The target is the dUTPase of Limosilactobacillus, and the binder is a nanobody, numbered sequentially along its chain.

Target: MINWTTLLHQVIDLELDVDEAKELTIGPEARKQTIFVALDVELAKLANSNGWFNVLDQPTEDAPKAFEHYLKSLELLLLFSAKQQWTHLIVMDQKQWDLIKRTKPTTKLADLNKQYLAIKHFLNDAYYNHRQESFRHAWHLLIKWGMVDLGFSSEEITTKYKELIEQQRAHWVKD

Starting nanobody: DVQLQASGGGSVQAGGSLRLSCVASQNLANFYQVGWYRQVPGSQRERVALINFGRISYAGSVEGRFTISRDNAKNSIYLQMNNLKPEDSAVYYCRAVRSSEYWGQGTQVTVSS

Predicted complex (target, then binder):
Amino acid sequence: MINWTTLLHQVIDLELDVDEAKELTIGPEARKQTIFVALDVELAKLANSNGWFNVLDQPTEDAPKAFEHYLKSLELLLLFSAKQQWTHLIVMDQKQWDLIKRTKPTTKLADLNKQYLAIKHFLNDAYYNHRQESFRHAWHLLIKWGMVDLGFSSEEITTKYKELIEQQRAHWVKD
Amino acid sequence: DVQLQASGGGSVQAGGSLRLSCVASQNLANFYQVGWYRQVPGSQRERVALINFGRISYAGSVEGRFTISRDNAKNSIYLQMNNLKPEDSAVYYCRAVRSSEYWGQGTQVTVSS
Repeated sequence: MINWTTLLHQVIDLELDVDEAKELTIGPEARKQTIFVALDVELAKLANSNGWFNVLDQPTEDAPKAFEHYLKSLELLLLFSAKQQWTHLIVMDQKQWDLIKRTKPTTKLADLNKQYLAIKHFLNDAYYNHRQESFRHAWHLLIKWGMVDLGFSSEEITTKYKELIEQQRAHWVKD
Repeated sequence: DVQLQASGGGSVQAGGSLRLSCVASQNLANFYQVGWYRQVPGSQRERVALINFGRISYAGSVEGRFTISRDNAKNSIYLQMNNLKPEDSAVYYCRAVRSSEYWGQGTQVTVSS
């Protein structure tokens, strides 16, 4: 099982270092909204990389970029949980983990549509209506999407997420 | 780390058929996208056929003549090519996508008029 608390601390530490380097001036609510907008964009980029919904156009050539957008989505969702003071919701016991990992991959276009729209619905419901259960549902759907539907492994997520964090840190802090 | 081994190419006369195979070294079921591409020397590699999740699509030039399939139990991707034309002559590459993209080594198809 992935240690989600470790990944959460990595992005919190990154944000603190970047904020110090950039001398940020935005208020707490604007910060939360910025993270939420960025998450919404990365989820759309992930979906576009997968390309299941391109019924009027040619299949995407961006499929290899899906993993990067998935990692950025994880990063932003975890950071959003911290801004909402909902970090307890990212914790997952072995039983919940096993249940998600045993689900069948979603392959039908209609079901992929429903899954994507459900993630968006639950995130918006969580933000606007302050519903912790909606956040938890969106969280579990994002884990399922990457690990079950796209076949990403725990080891590559953990390793490459850390590499992404260090690349982002090096861009802002070491310059 | 994932290896794809393509085979089944060869020479045929126009109107003939060939069946390409591509065997993966790992569990193919973990790959949400698989496909066949082709390349003529000096040109860009072009998509021929794709299975993306559960949806199949073809390049317009091969639709109705080519059929892509996958058999996860055999870790294999296939391309059945019927009614071959000289313009189908190319090196054919299989591709599989998960966290990265992986390519087969290619198999030559030559169609003589």

Every structure and binding effect described here is predicted by computation, not measured.

How does N52D + S99T alter the way the binder recognises the target?

Result: Predicted recognition worsens sharply, and no reliable complex emerges. In the baseline (the best design so far), N52 in CDR2 hydrogen-bonds to the backbone of target N50, while S99 in CDR3 touches target F67 and F152 and bonds to E156. Aspartate cannot donate a hydrogen bond as asparagine does, and threonine adds a branch, so either mutation could be responsible.

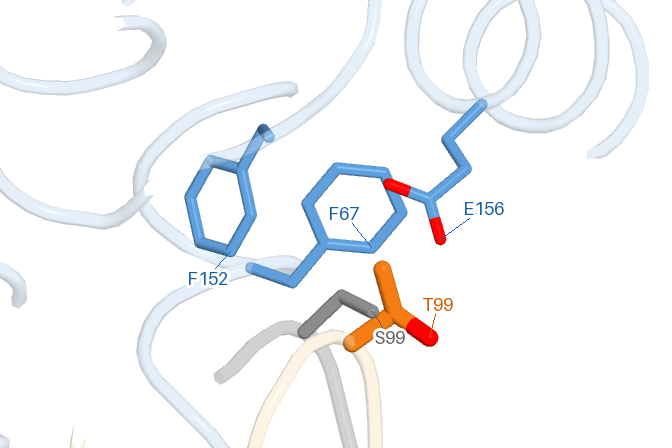
S99T near target F67, F152 and E156, with the old side chain gray, the new one orange and target residues blue. These views use one predicted model apiece and draw its polar contacts as dashes; some don't hold up in repeat predictions, and the text doesn't count them.

What does Y32W + S99K do to the interaction?

Result: The predicted interaction is essentially unaltered, and the baseline stays. In CDR1, Y32 bonds to the backbone of target A63 and rests against L150. Tryptophan gives up that bond but covers target N50, A63, A66 and L150. K99 keeps serine's neighbours without its hydrogen bond, and binder R95 leaves target P64. Gains and losses may cancel.

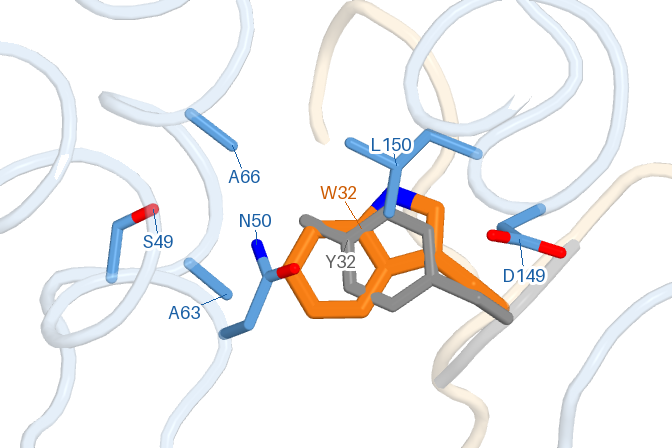
Y32W among target N50, A63, A66 and L150.

Is L50M + R95P likely to hurt the interaction?

Result: Yes, it likely hurts badly, leaving no dependable pose. L50 in CDR2 lies against target P59, while R95 in CDR3 forms a salt bridge with target E61 and touches P64. Proline removes the charge and constrains the backbone, making it the likelier culprit, though methionine is not cleared.

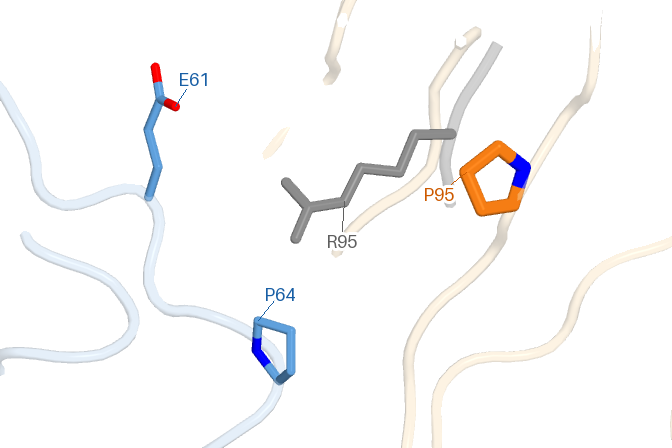
R95P beside target E61 and P64.

Should F53N + G54M be avoided?

Result: Yes, predicted binding drops steeply, and the binder cannot be placed with confidence. F53 in CDR2 nestles among target N50, W52, T107, L112 and L150, and G54 makes a backbone-to-backbone hydrogen bond with target T107. A small polar asparagine is probably a poor filler for this partly greasy hollow.

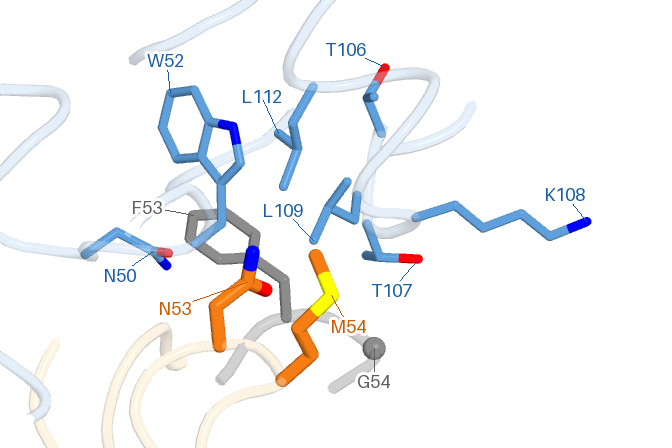
F53N + G54M near target N50, W52, T107 and L112.

How does F53L + E101M change recognition?

Result: Modelled recognition is far worse. L53 reaches only target N50 and L112, and the neighbouring G54 loses its bond to target T107. In CDR3, M101 touches target P64 as glutamate did, although binder R95 loses that contact. The shrunken footprint suggests that leucine is greasy enough but too small.

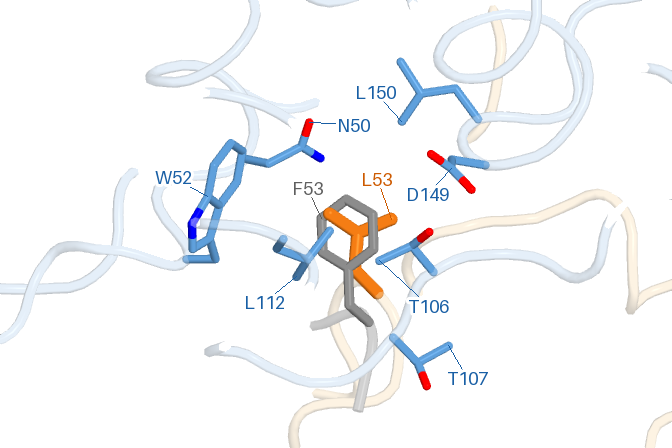
F53L facing target N50, W52, T107, L112 and L150.

What effect does F53Q + G54H have on the interaction?

Result: The computed interaction is greatly diminished. Q53 bonds to target N50 and touches L150, but gives up the ring's other partners. H54 lies against target P105 and T107 without glycine's backbone bond. Binder Y32 and N52 gain some packing, while R47, R95 and R98 shed contacts. A new hydrogen bond apparently cannot repay these losses.

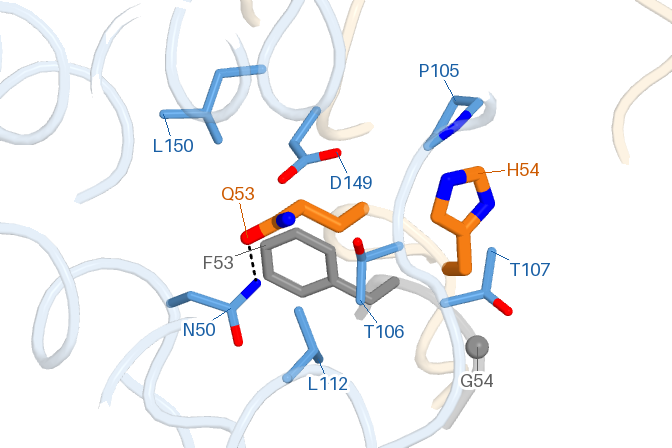
F53Q + G54H near target N50, P105, T107 and L150.

Would you expect Y32F + R55Q to hurt the interaction?

Result: No, it should actually help, and this design becomes the baseline. Without the hydroxyl, F32 loses the bond to target A63 but packs against A63, A66 and L150, a nonpolar patch suited to a plain ring. In CDR2, position 55 moves from target V55 to L109 as it loses its charge. Either mutation may supply the gain.

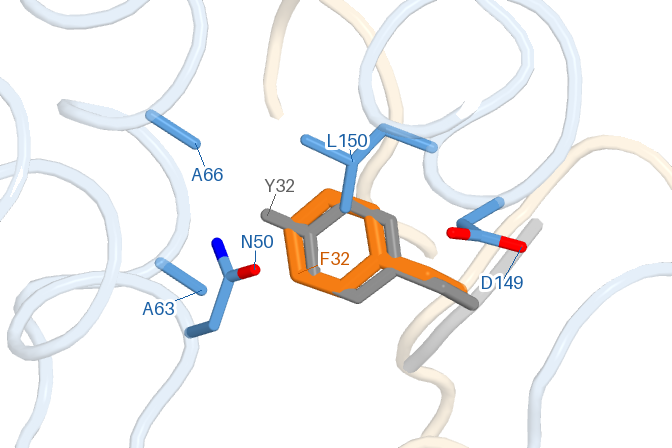
Y32F beside target A63, A66 and L150.

Should F32Y + L50Y be avoided?

Result: Yes, predicted binding drops. Y32 recovers its bond to target A63 but loses A66. Y50 only grazes target P59, as leucine does in this baseline. Binder F53 gains target W52, while framework R47 leaves target P59. This fits a preference for nonpolar packing at 32, though the bulkier Y50 may also cost something.

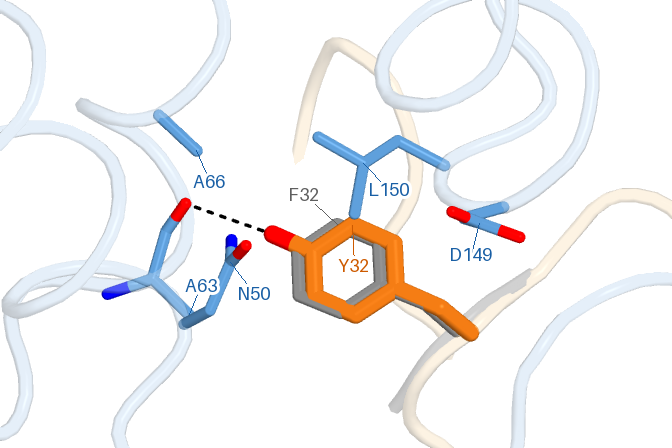
F32Y beside target A63, A66 and L150.

How does Q55W + R95Y alter recognition of the target?

Result: Predicted recognition worsens greatly. W55 keeps target L109 and adds W52, but Y95 cannot form the salt bridge to target E61 and only skims P64. Framework Y37 also loses its hydrogen bond to target E61. Stripping partners from this carboxylate probably outweighs the added packing.

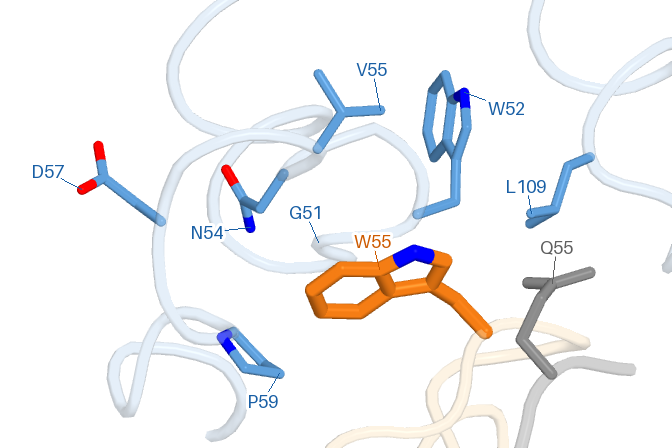
Q55W near target W52, V55 and L109.

What becomes of the interaction with L50D + F53H?

Result: The modelled interaction is much diminished. D50 loses even leucine's faint touch on the target. H53 bonds to target N50 and meets L112 and D149, but leaves T107 and L150. Binder R47 loses its salt bridge to target E61, and G54 its backbone bond. Histidine may be too polar here, and the new negative charge may disturb the pairing with E61.

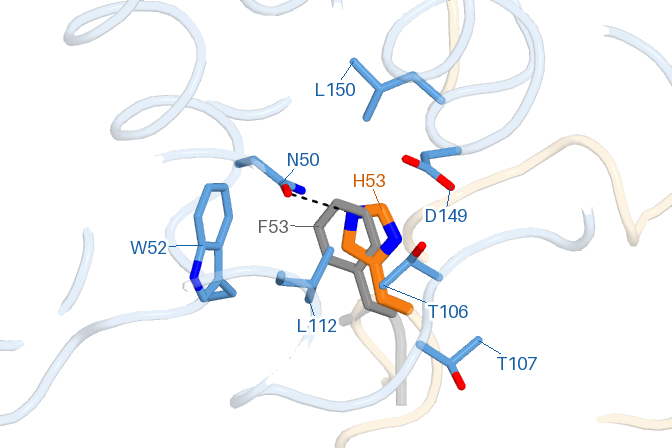
F53H among target N50, T107, L112, D149 and L150.

Is F32L + R98S likely to harm the interaction?

Result: Yes, it probably does severe harm, and no trustworthy pose is found. Leucine replaces the ring covering target A63, A66 and L150. Serine replaces a CDR3 arginine that lies along target G151 and forms a salt bridge with E156. Both losses could matter.

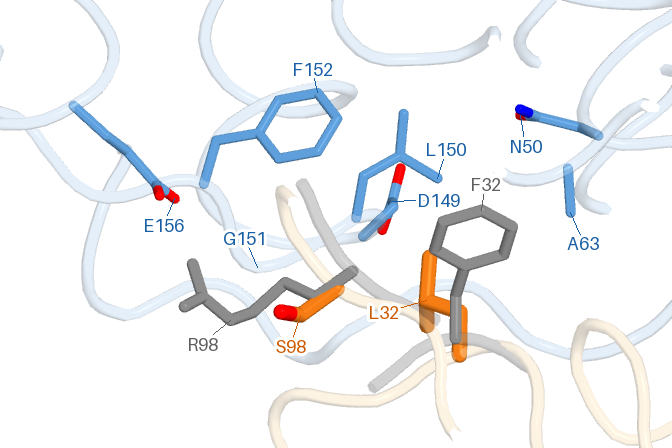
F32L + R98S laid onto the baseline's pose, near target A63, L150, G151 and E156.

Should N30R + F32L be avoided?

Result: Yes, expected binding falls steeply, with no convincing complex. N30 in CDR1 only brushes target L150 and G151, so it has little contact to lose. Leucine at 32 now fares badly with R98 intact, which points to the missing ring, although the long, charged R30 could interfere too.

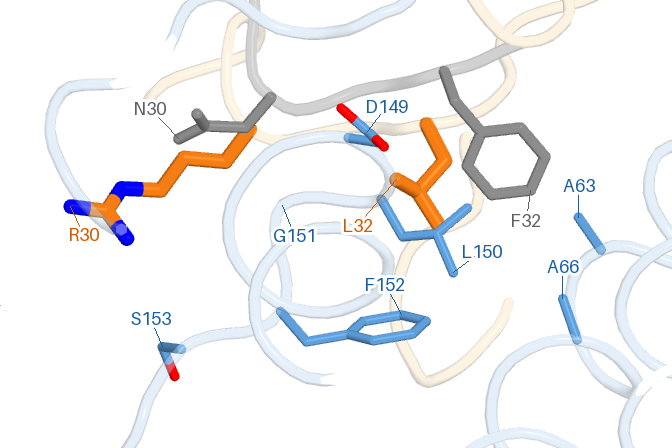
N30R + F32L near target A63, A66, L150 and G151.

How does F32I + Q33M affect recognition?

Result: Computed recognition is far worse. I32 keeps target A63 and L150 but misses A66, while M33 in CDR1 firms up glutamine's light contact with A63. Binder F53 shifts from target T107 and L112 towards S49 and A63. A ring at 32 may therefore help keep F53 seated.

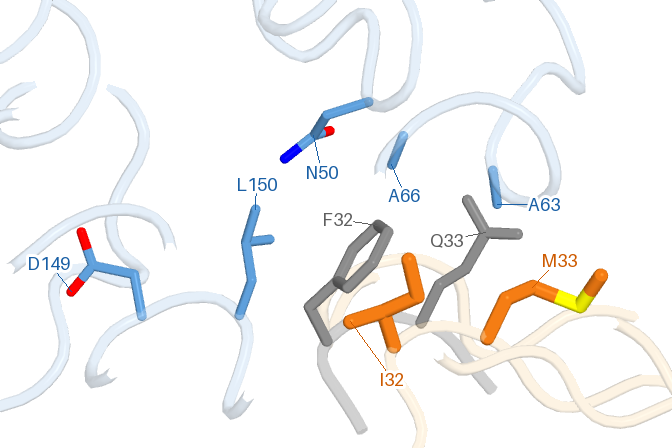
F32I + Q33M around target A63, A66 and L150.

What does F32M + R98F do to the interaction?

Result: The predicted interaction is severely diminished, and the binder's position becomes uncertain. Flexible methionine lacks the flat face that covers target A63, A66 and L150, and F98 has no charge to offer target E156. The pairing cannot show which loss matters more.

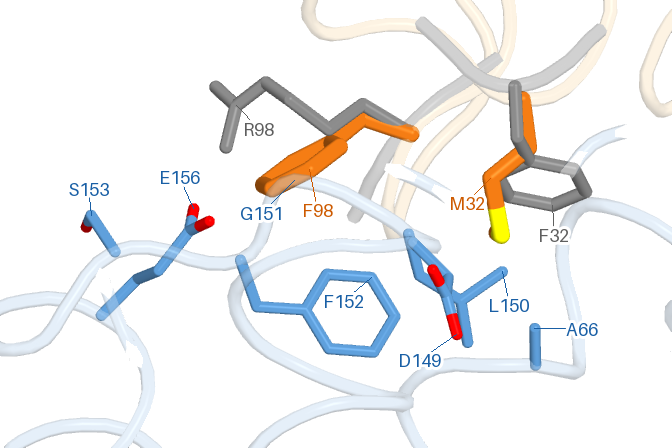
F32M + R98F laid onto the baseline's pose, near target A66, L150, G151 and E156.

Could F32W + G54T hurt the interaction?

Result: No, it is predicted to help, and it becomes the new baseline. W32 keeps target A63, A66 and L150 and extends to N50. T54 still bonds to the backbone of target T107, as glycine did, and now packs against that residue too. Both plausibly add surface without sacrificing contacts. Tryptophan brought no net gain alongside S99K, so the credit cannot be assigned to it alone.

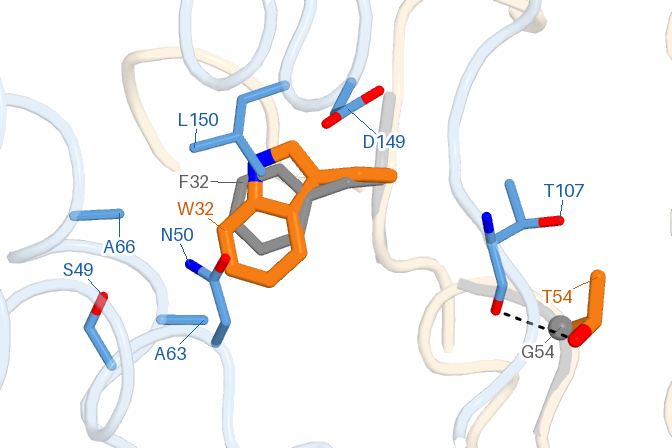
F32W + G54T near target N50, A63, A66, T107 and L150.

Should N30A + F53L be avoided?

Result: Yes, predicted binding drops, and the baseline stays. A30 skims target L150 and G151 just as asparagine does. L53 holds target T107 and L112 but loses N50 and L150, again suggesting that leucine underfills this hollow.

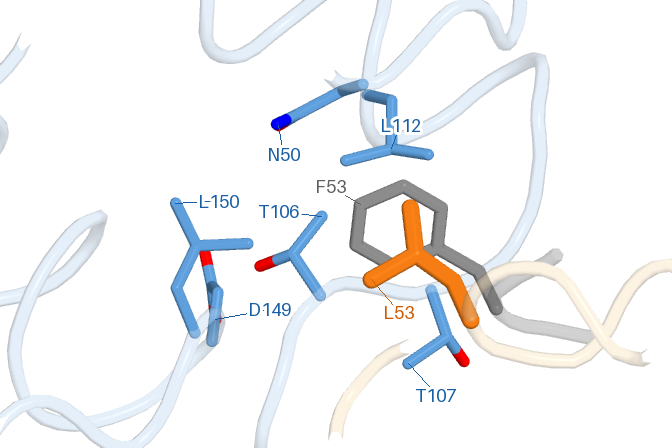
F53L among target N50, T107, L112 and L150.

The best design comes from round 15 and carries Y32W + G54T + R55Q relative to the start, with a confidently modelled interface.

Final nanobody: DVQLQASGGGSVQAGGSLRLSCVASQNLANFWQVGWYRQVPGSQRERVALINFTQISYAGSVEGRFTISRDNAKNSIYLQMNNLKPEDSAVYYCRAVRSSEYWGQGTQVTVSS

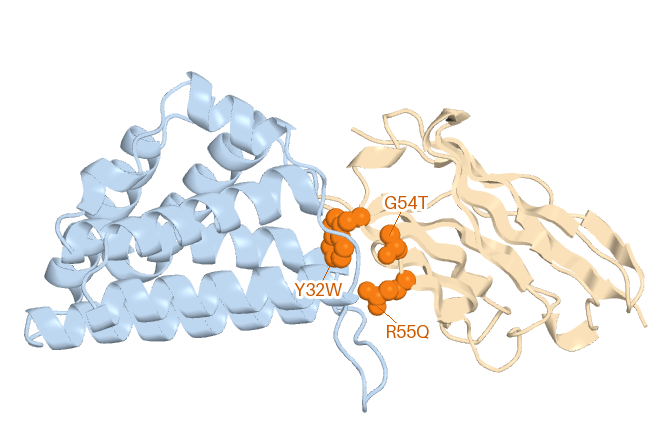
The final complex, with the target pale blue, the binder pale orange and the side chains changed from the start as orange spheres.

Because mutations come in pairs, each preference is an inference. The predictions favor aromatic rings at two binder positions flanking target L150: tryptophan or phenylalanine at 32, over target A63 and A66, and phenylalanine at 53, against target N50, T107 and L112. Beside F53, they favor keeping N52 bonded to the backbone of target N50, threonine at 54 against target T107, and glutamine at 55 against target L109.

They also favor matching the target's acidic residues. Target E61 takes binder R95, R47 and Y37, while target E156 takes binder R98 and the small hydroxyl of S99. The changes to avoid, by these predictions, are aliphatic side chains at 32, smaller or more polar ones at 53, and loss of the arginine at 95 or 98.